Substitutions in a minibinder designed against ParB-like nuclease

The target is ParB-like nuclease.

Target sequence: MAVKWLDEPETHDYDAAAAYLSMLAENDSVDGTVASLKAAKPVFRKAKDILRAADLKLLPETNAHVRSDLAKISDGKKLSPILLVRGSAVGGFPLQIADGYHRVCASYLTDENTDIPCHLVSWQ

Starting binder sequence: SAEKKLEKKQEKEMKKLAKKAQKELKKLFKKKASKEEQEKVLNKFLDAFEKVDPDLKDAFKEAKRAQKKAKNKLAVTVAFAQFLRVNLGFNNS

Backbone model:
Amino acid sequence: MAVKWLDEPETHDYDAAAAYLSMLAENDSVDGTVASLKAAKPVFRKAKDILRAADLKLLPETNAHVRSDLAKISDGKKLSPILLVRGSAVGGFPLQIADGYHRVCASYLTDENTDIPCHLVSWQ
Amino acid sequence: SAEKKLEKKQEKEMKKLAKKAQKELKKLFKKKASKEEQEKVLNKFLDAFEKVDPDLKDAFKEAKRAQKKAKNKLAVTVAFAQFLRVNLGFNNS
Repeated sequence: MAVKWLDEPETHDYDAAAAYLSMLAENDSVDGTVASLKAAKPVFRKAKDILRAADLKLLPETNAHVRSDLAKISDGKKLSPILLVRGSAVGGFPLQIADGYHRVCASYLTDENTDIPCHLVSWQ
Repeated sequence: SAEKKLEKKQEKEMKKLAKKAQKELKKLFKKKASKEEQEKVLNKFLDAFEKVDPDLKDAFKEAKRAQKKAKNKLAVTVAFAQFLRVNLGFNNS
């Protein structure tokens, strides 16, 4: 079974990304970064590479949000592309999954080799 | 059942604390707080979360260790935000 993806993220995905990023940076930086995410063209990444770069564990199917995304995949519904913000080795912080962590986990559990569409930008 | 009611009460308290933490982070950003001040404030929230749900004791200890190892205040905040996301289901997807 293949994971299906929307061509572009939806408005609520960007709102969720802004909410997450607002814990990490001031409003001007968050607004600039979200605007950059909206303007980005998709790139494709494997779930394992995303999780390792983000320093996040694979959440299991017993996680309620992962289970919800797995149900969407099973129903043939499309998932939103992942919103990513680059980390910094010099700055000592990892890639940020601004939106879509559970979708990355669900995609891995379905087919670990899926090429996941992502909007990947630098902090503004 | 009494067990389910306790778990729902813990969930409500966790969400309340997470909202307070988010508000405090915004205040810390506005006043340009030091890394040490930010770490101290976020550790108080980790301690409060532990009192609400002691079953996550190892996760709280790991988050505090990550904050201590952090190179700058963004890395401190990332350690805290990742704890919330992984263990408390804070605002994902």

All structures and binding effects described here are computed predictions that would have to be confirmed by experiment.

The starting design is the initial reference, and the first variant changes its N to P at position 91. In this binder loop, N91 only grazes target A16, A19 and Y20. The variant is predicted to bind more tightly and becomes the reference. P91 rests against target Y20 and M23, while binder S93 gains contact with target A16 and a hydrogen bond to the backbone of target A98. The nonpolar proline ring probably suits this surface, and its rigidity may steady the binder's tail.

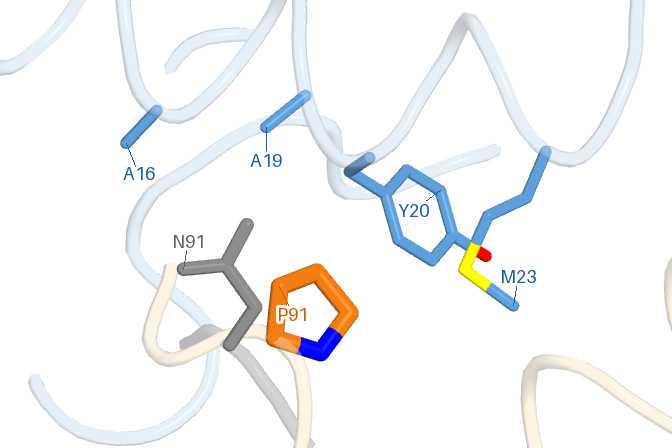
N to P at position 91 is shown with target A16, A19, Y20 and M23, the old side chain in gray, the new in orange and target residues in blue. The close-ups each come from a single predicted structure, whose polar contacts are dashed; the text goes by what most predictions agree on, which may be fewer bonds.

In binder helix 4, V86 lies against target K57. Changing V to W at position 86 is expected to reduce affinity, so valine stays. The tryptophan reaches both K57 and L59 of the target, and binder V78 picks up target F93, but binder S93 loses its contacts with target A16 and A98. Accommodating the large ring may shift the neighboring tail.

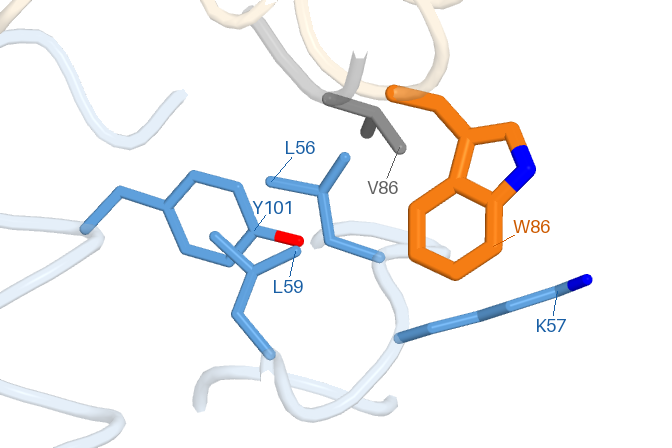
V to W at position 86 is shown with target L56, K57, L59 and Y101.

The substitution of P to S at position 91 replaces the ring that meets target Y20 and M23. By the model, this variant is less likely to bind, and proline is retained. S91 instead touches target H65 and hydrogen-bonds to target H102, and binder S93 leaves target A16 and A98. A more flexible tail seems to settle elsewhere, where new polar contacts do not make up for those lost.

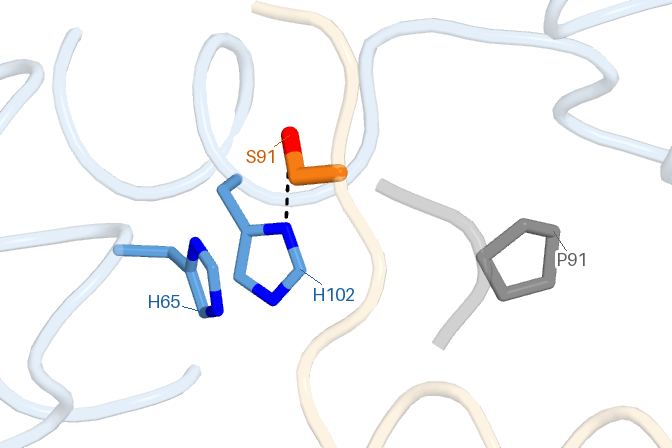
P to S at position 91 is shown with target H65 and H102, with the old binder superposed on the new pose.

The next variant combines L to F at position 74 with N to M at position 92. In the reference, L74 of helix 4 contacts target L24 and F93, and N92 in the tail contacts target H65. Predicted affinity is essentially unchanged, and neither substitution is kept. F74 additionally reaches target W123, whereas M92 finds no stable partner and binder P91 and S93 lose contacts. A gain at one site may offset a loss at the other.

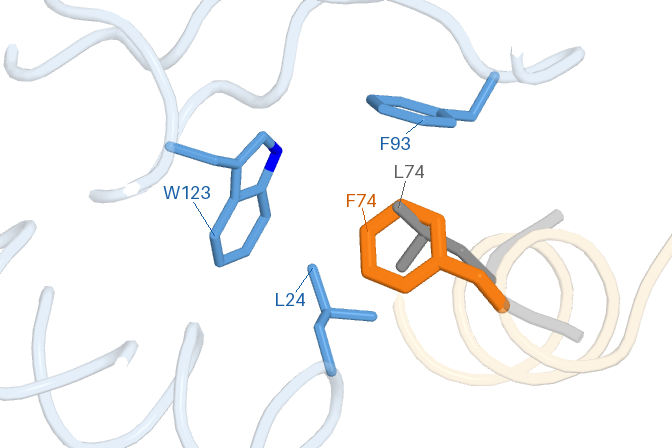
L to F at position 74 is shown with target L24, F93 and W123.

L to I at position 84 is paired with P to R at position 91. Binder L84, in helix 4, and P91 both touch target M23, and P91 also meets target Y20. The pair is predicted to bind much more weakly and is dropped. I84 has no lasting contact, R91 only brushes target H65, and binder S93 separates from target A16 and A98. Poorer nonpolar coverage of M23 is a plausible cause, although the two effects cannot be separated.

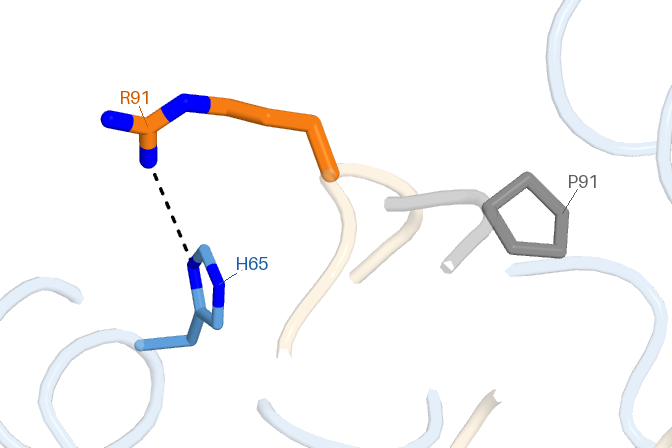
P to R at position 91 is shown with target H65, with the old binder superposed on the new pose.

Two binder loop residues change together, E to T at position 7 and N to T at position 72. E7 has no persistent target contact, while N72 hydrogen-bonds to the backbone of target G91. This combination is expected to enhance affinity, and both substitutions enter the reference. T7 remains off the interface, but T72 keeps the hydrogen bond and also nestles against G91. Binder L74 now reaches target W123, and binder T77 bonds to the backbone of target L24. The contacts suggest a closer fit around position 72, though its effect is not isolated.

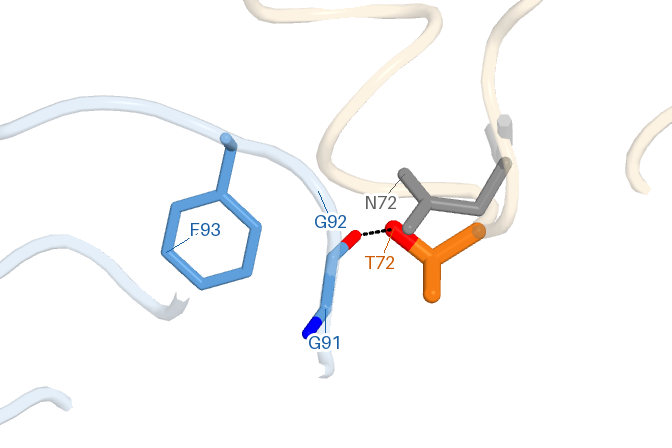
N to T at position 72 is shown with target G91, G92 and F93.

Another variant carries A to L at position 2 and R to E at position 85. Loop residue A2 does not engage the target, whereas R85 of helix 4 lies against target Y20 and Y101 and hydrogen-bonds to the backbone of target I97. The model makes binding far less likely, and the reference stands. L2 gains no stable contact, and E85 retains only Y101. Glutamate normally cannot donate a side-chain hydrogen bond, which may account for part of the loss. Binder T77, V86 and N92 also lose contacts.

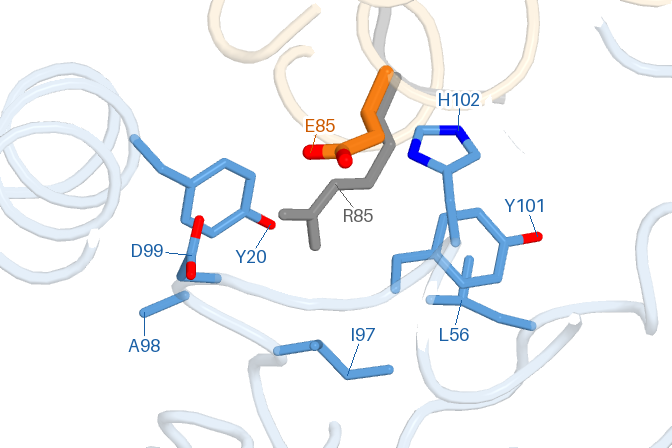
R to E at position 85 is shown with target Y20, L56, I97, A98, D99, Y101 and H102.

R to L at position 85 is then combined with N to L at position 92, replacing the arginine that engages target Y20, I97 and Y101 and the asparagine beside target H65. A large reduction in affinity is expected, so neither is adopted. L85 still meets both tyrosines but lacks the bond to I97, and L92 makes no lasting contact. Nonpolar contact alone may be insufficient at position 85, although the altered tail could also contribute.

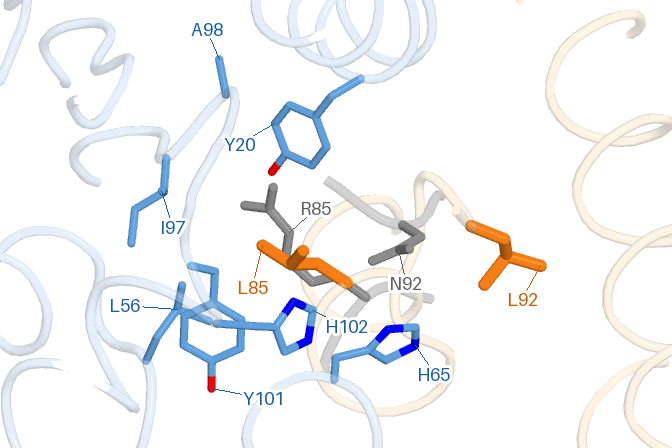
R to L at position 85 and N to L at position 92 are shown with target Y20, L56, H65, I97, A98, Y101 and H102.

Within helix 4, V to M at position 78 accompanies L to M at position 84. V78 sits among target L24, F93, P94 and Q96, and L84 touches target M23. This variant is predicted to bind far more weakly and is set aside. M84 preserves its contact, but M78 loses P94, binder T72 leaves target G91, and binder L74 leaves target W123. A longer side chain at position 78 may lift this end of the helix from the target.

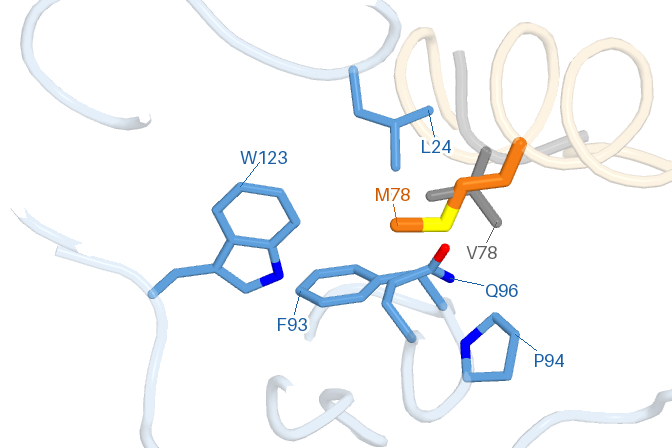
V to M at position 78 is shown with target L24, F93, P94, Q96 and W123.

A to I at position 18 alters a helix 1 residue with no sustained target contact. The substitution is expected to reduce affinity, and the reference is unchanged. I18 also stays off the target, yet binder T77, V86 and P91 lose contacts with target L24, K57 and M23, respectively, as the tail gains others at target A16 and A19. The effect is presumably indirect, and the contacts do not establish its cause.

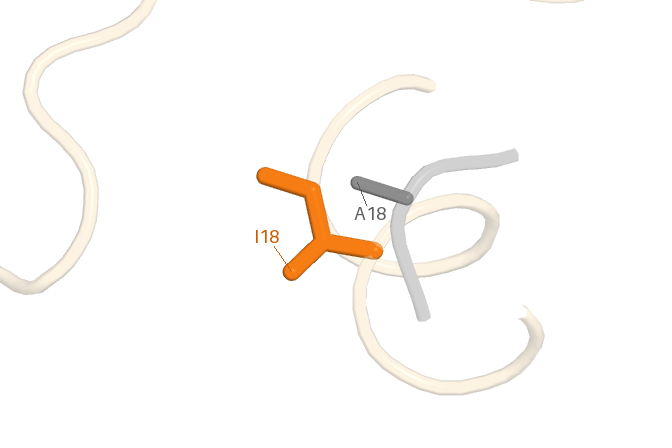
A to I at position 18 is shown, with no target residue near enough to draw.

F to Y at position 29 is tested with V to L at position 78. F29 of helix 1 covers target M23, L24, A25 and E26, and V78 meets target L24, F93, P94 and Q96. Binding is much less likely by the model, and both substitutions are discarded. Y29 hydrogen-bonds to the backbones of M23 and L24 but rests only against L24, while L78 keeps only P94. Binder T72 and L74 again part from target G91 and W123, consistent with poor tolerance of bulk at position 78.

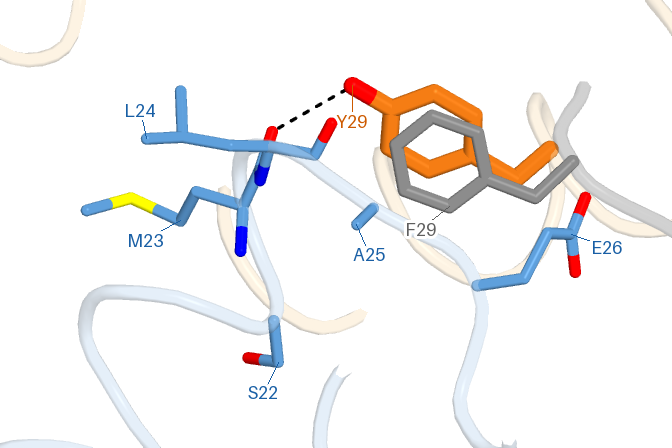
F to Y at position 29 is shown with target S22, M23, L24, A25 and E26.

The following variant has A to Q at position 75, in helix 4, and F to V at position 90, in the tail. A75 lightly touches target G91, G92 and F93, and F90 skims target M23. It is predicted to bind more weakly and is not retained. Q75 contacts G92 and bonds to its backbone, but V90 has no stable partner, and binder T72 and L74 lose target G91 and W123. The new hydrogen bond may come at the cost of the surrounding fit.

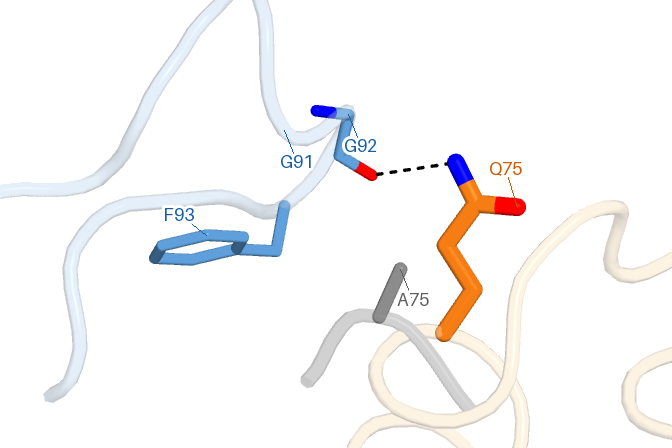
A to Q at position 75 is shown with target G91, G92 and F93.

F to Y at position 29 is next paired with V to Y at position 78. As before, F29 spans target M23 to E26, and V78 contacts target L24, F93, P94 and Q96. The expected affinity falls sharply, leaving the reference in place. Y29 keeps its contacts and adds backbone hydrogen bonds to M23 and L24. Y78 bonds to the backbone of target A54 but gives up L24 and F93. Valine's compact fit may matter more than added hydrogen bonds, though position 78 is not changed alone.

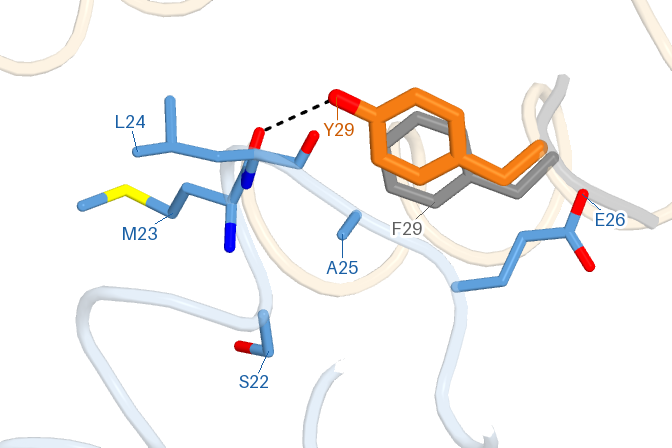
F to Y at position 29 in this variant is shown with target S22, M23, L24, A25 and E26.

Helix 1 receives L to D at position 25 and F to D at position 29. Both original residues contact target M23, with F29 extending to target L24, A25 and E26. By the model, the variant is less likely to bind, and it is not carried forward. D25 scarcely reaches M23, and D29 places a negative charge near that of E26. Lost nonpolar contact and charge repulsion probably both contribute.

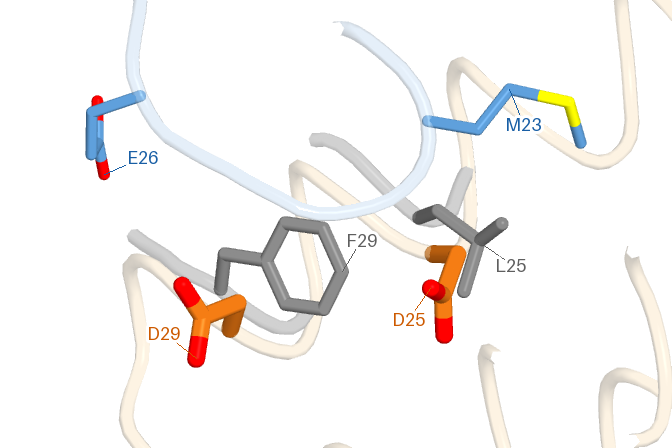
F to D at position 29 and L to D at position 25 are shown with target M23 and E26, with the old binder superposed on the new pose.

L to M at position 74 changes the helix 4 residue lying against target L24, F93 and W123. Tighter binding is predicted, and this variant becomes the reference. M74 contacts F93 and W123 but no longer L24. Flexible methionine may adapt well to the aromatic rings, but the contacts alone do not explain the improvement.

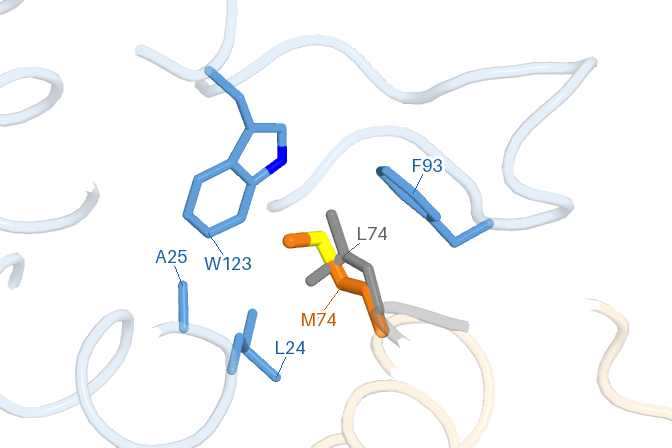
L to M at position 74 is shown with target L24, A25, F93 and W123.

Further along helix 4, Q to R at position 82 replaces a residue that touches target L56 and hydrogen-bonds to the backbone of target A54. The variant is predicted to bind about as tightly as the reference, which keeps glutamine. R82 still touches L56 and forms a salt bridge with target D55, while its hydrogen bond moves to the D55 backbone. One polar arrangement appears to replace another of similar value.

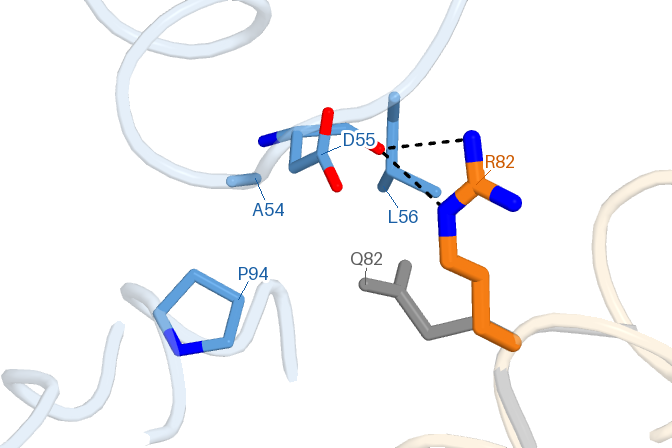
Q to R at position 82 is shown with target A54, D55, L56 and P94.

At the binder's C terminus, S93 contacts target A16 and forms backbone-to-backbone hydrogen bonds with target G100 and Y101. S to K at position 93 leaves expected affinity much the same, and serine remains. K93 lies against target H65 and bonds through its backbone to target H102, while binder F90 and P91 gain contact with target M23 and A19, respectively. The end of the tail may have alternative placements that serve similarly.

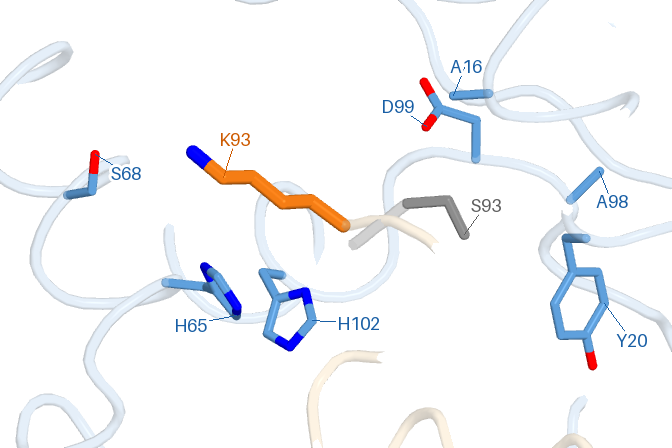
S to K at position 93 is shown with target A16, Y20, H65, S68, A98, D99 and H102.

A to I at position 18 is combined with R to Q at position 85. A18 lacks a stable target contact, while R85 meets target Y20 and Y101 and bonds to the backbone of target I97. The pair is expected to enhance affinity, and both enter the reference. Q85 preserves all these interactions, suggesting that hydrogen-bond donation matters more here than positive charge. I18 grazes target M23, binder Q22 bonds to the backbone of target A19, and binder M74 gains target L24. Because I18 alone is unfavorable in an earlier reference, the benefit may come from Q85 or from the combination.

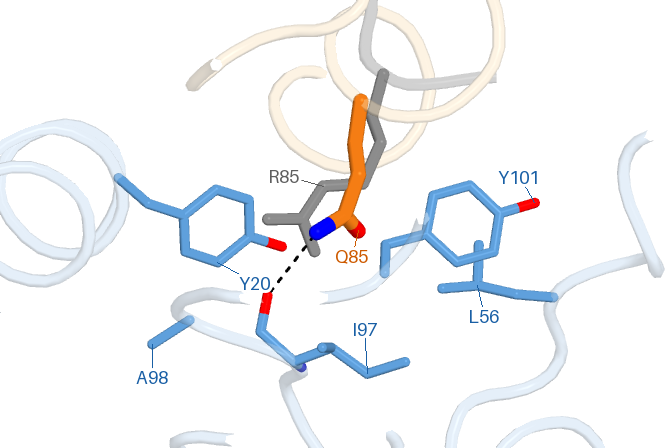
R to Q at position 85 is shown with target Y20, L56, I97, A98 and Y101.

This last variant is the best of the series and is predicted to bind much more tightly than the starting design, with a confidently modelled interface. It differs from the start by carrying T7, I18, T72, M74, Q85 and P91.

Final binder sequence: SAEKKLTKKQEKEMKKLIKKAQKELKKLFKKKASKEEQEKVLNKFLDAFEKVDPDLKDAFKEAKRAQKKAKTKMAVTVAFAQFLQVNLGFPNS

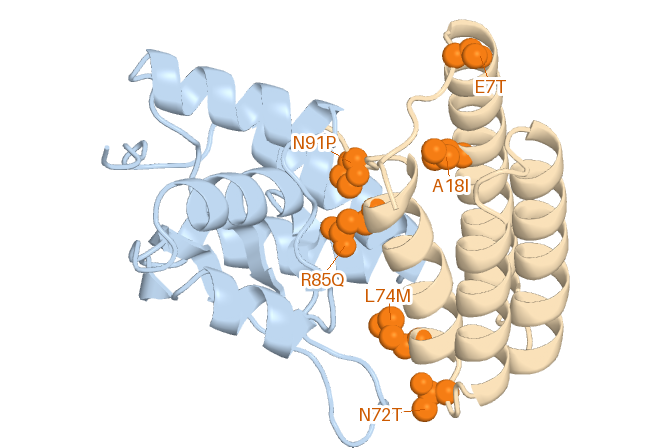
The final complex is shown with the target in pale blue, the binder in pale orange and side chains that differ from the start as orange spheres.

The predictions favor a binder that covers target Y20, M23 and L24 with nonpolar side chains, supplied here by L25, F29, A81, L84, F90 and P91. Proline is preferred at binder position 91 over asparagine or serine. Near target G91, F93 and W123, the favored binder arrangement is threonine at 72, methionine at 74 and a compact valine at 78. Binder position 85 appears to need a side chain that lies against target Y20 and Y101 while donating a hydrogen bond to the backbone of target I97, as glutamine and arginine can. Binder position 82 accepts glutamine or arginine, and position 93 serine or lysine.

In the binder, the predictions disfavor tryptophan at 86 and, on evidence from paired substitutions, larger residues at 78, aspartate at 25 and 29, and glutamate or leucine at 85. More generally, they favor preserving the existing close fit over adding hydrogen bonds or bulk that disturb it.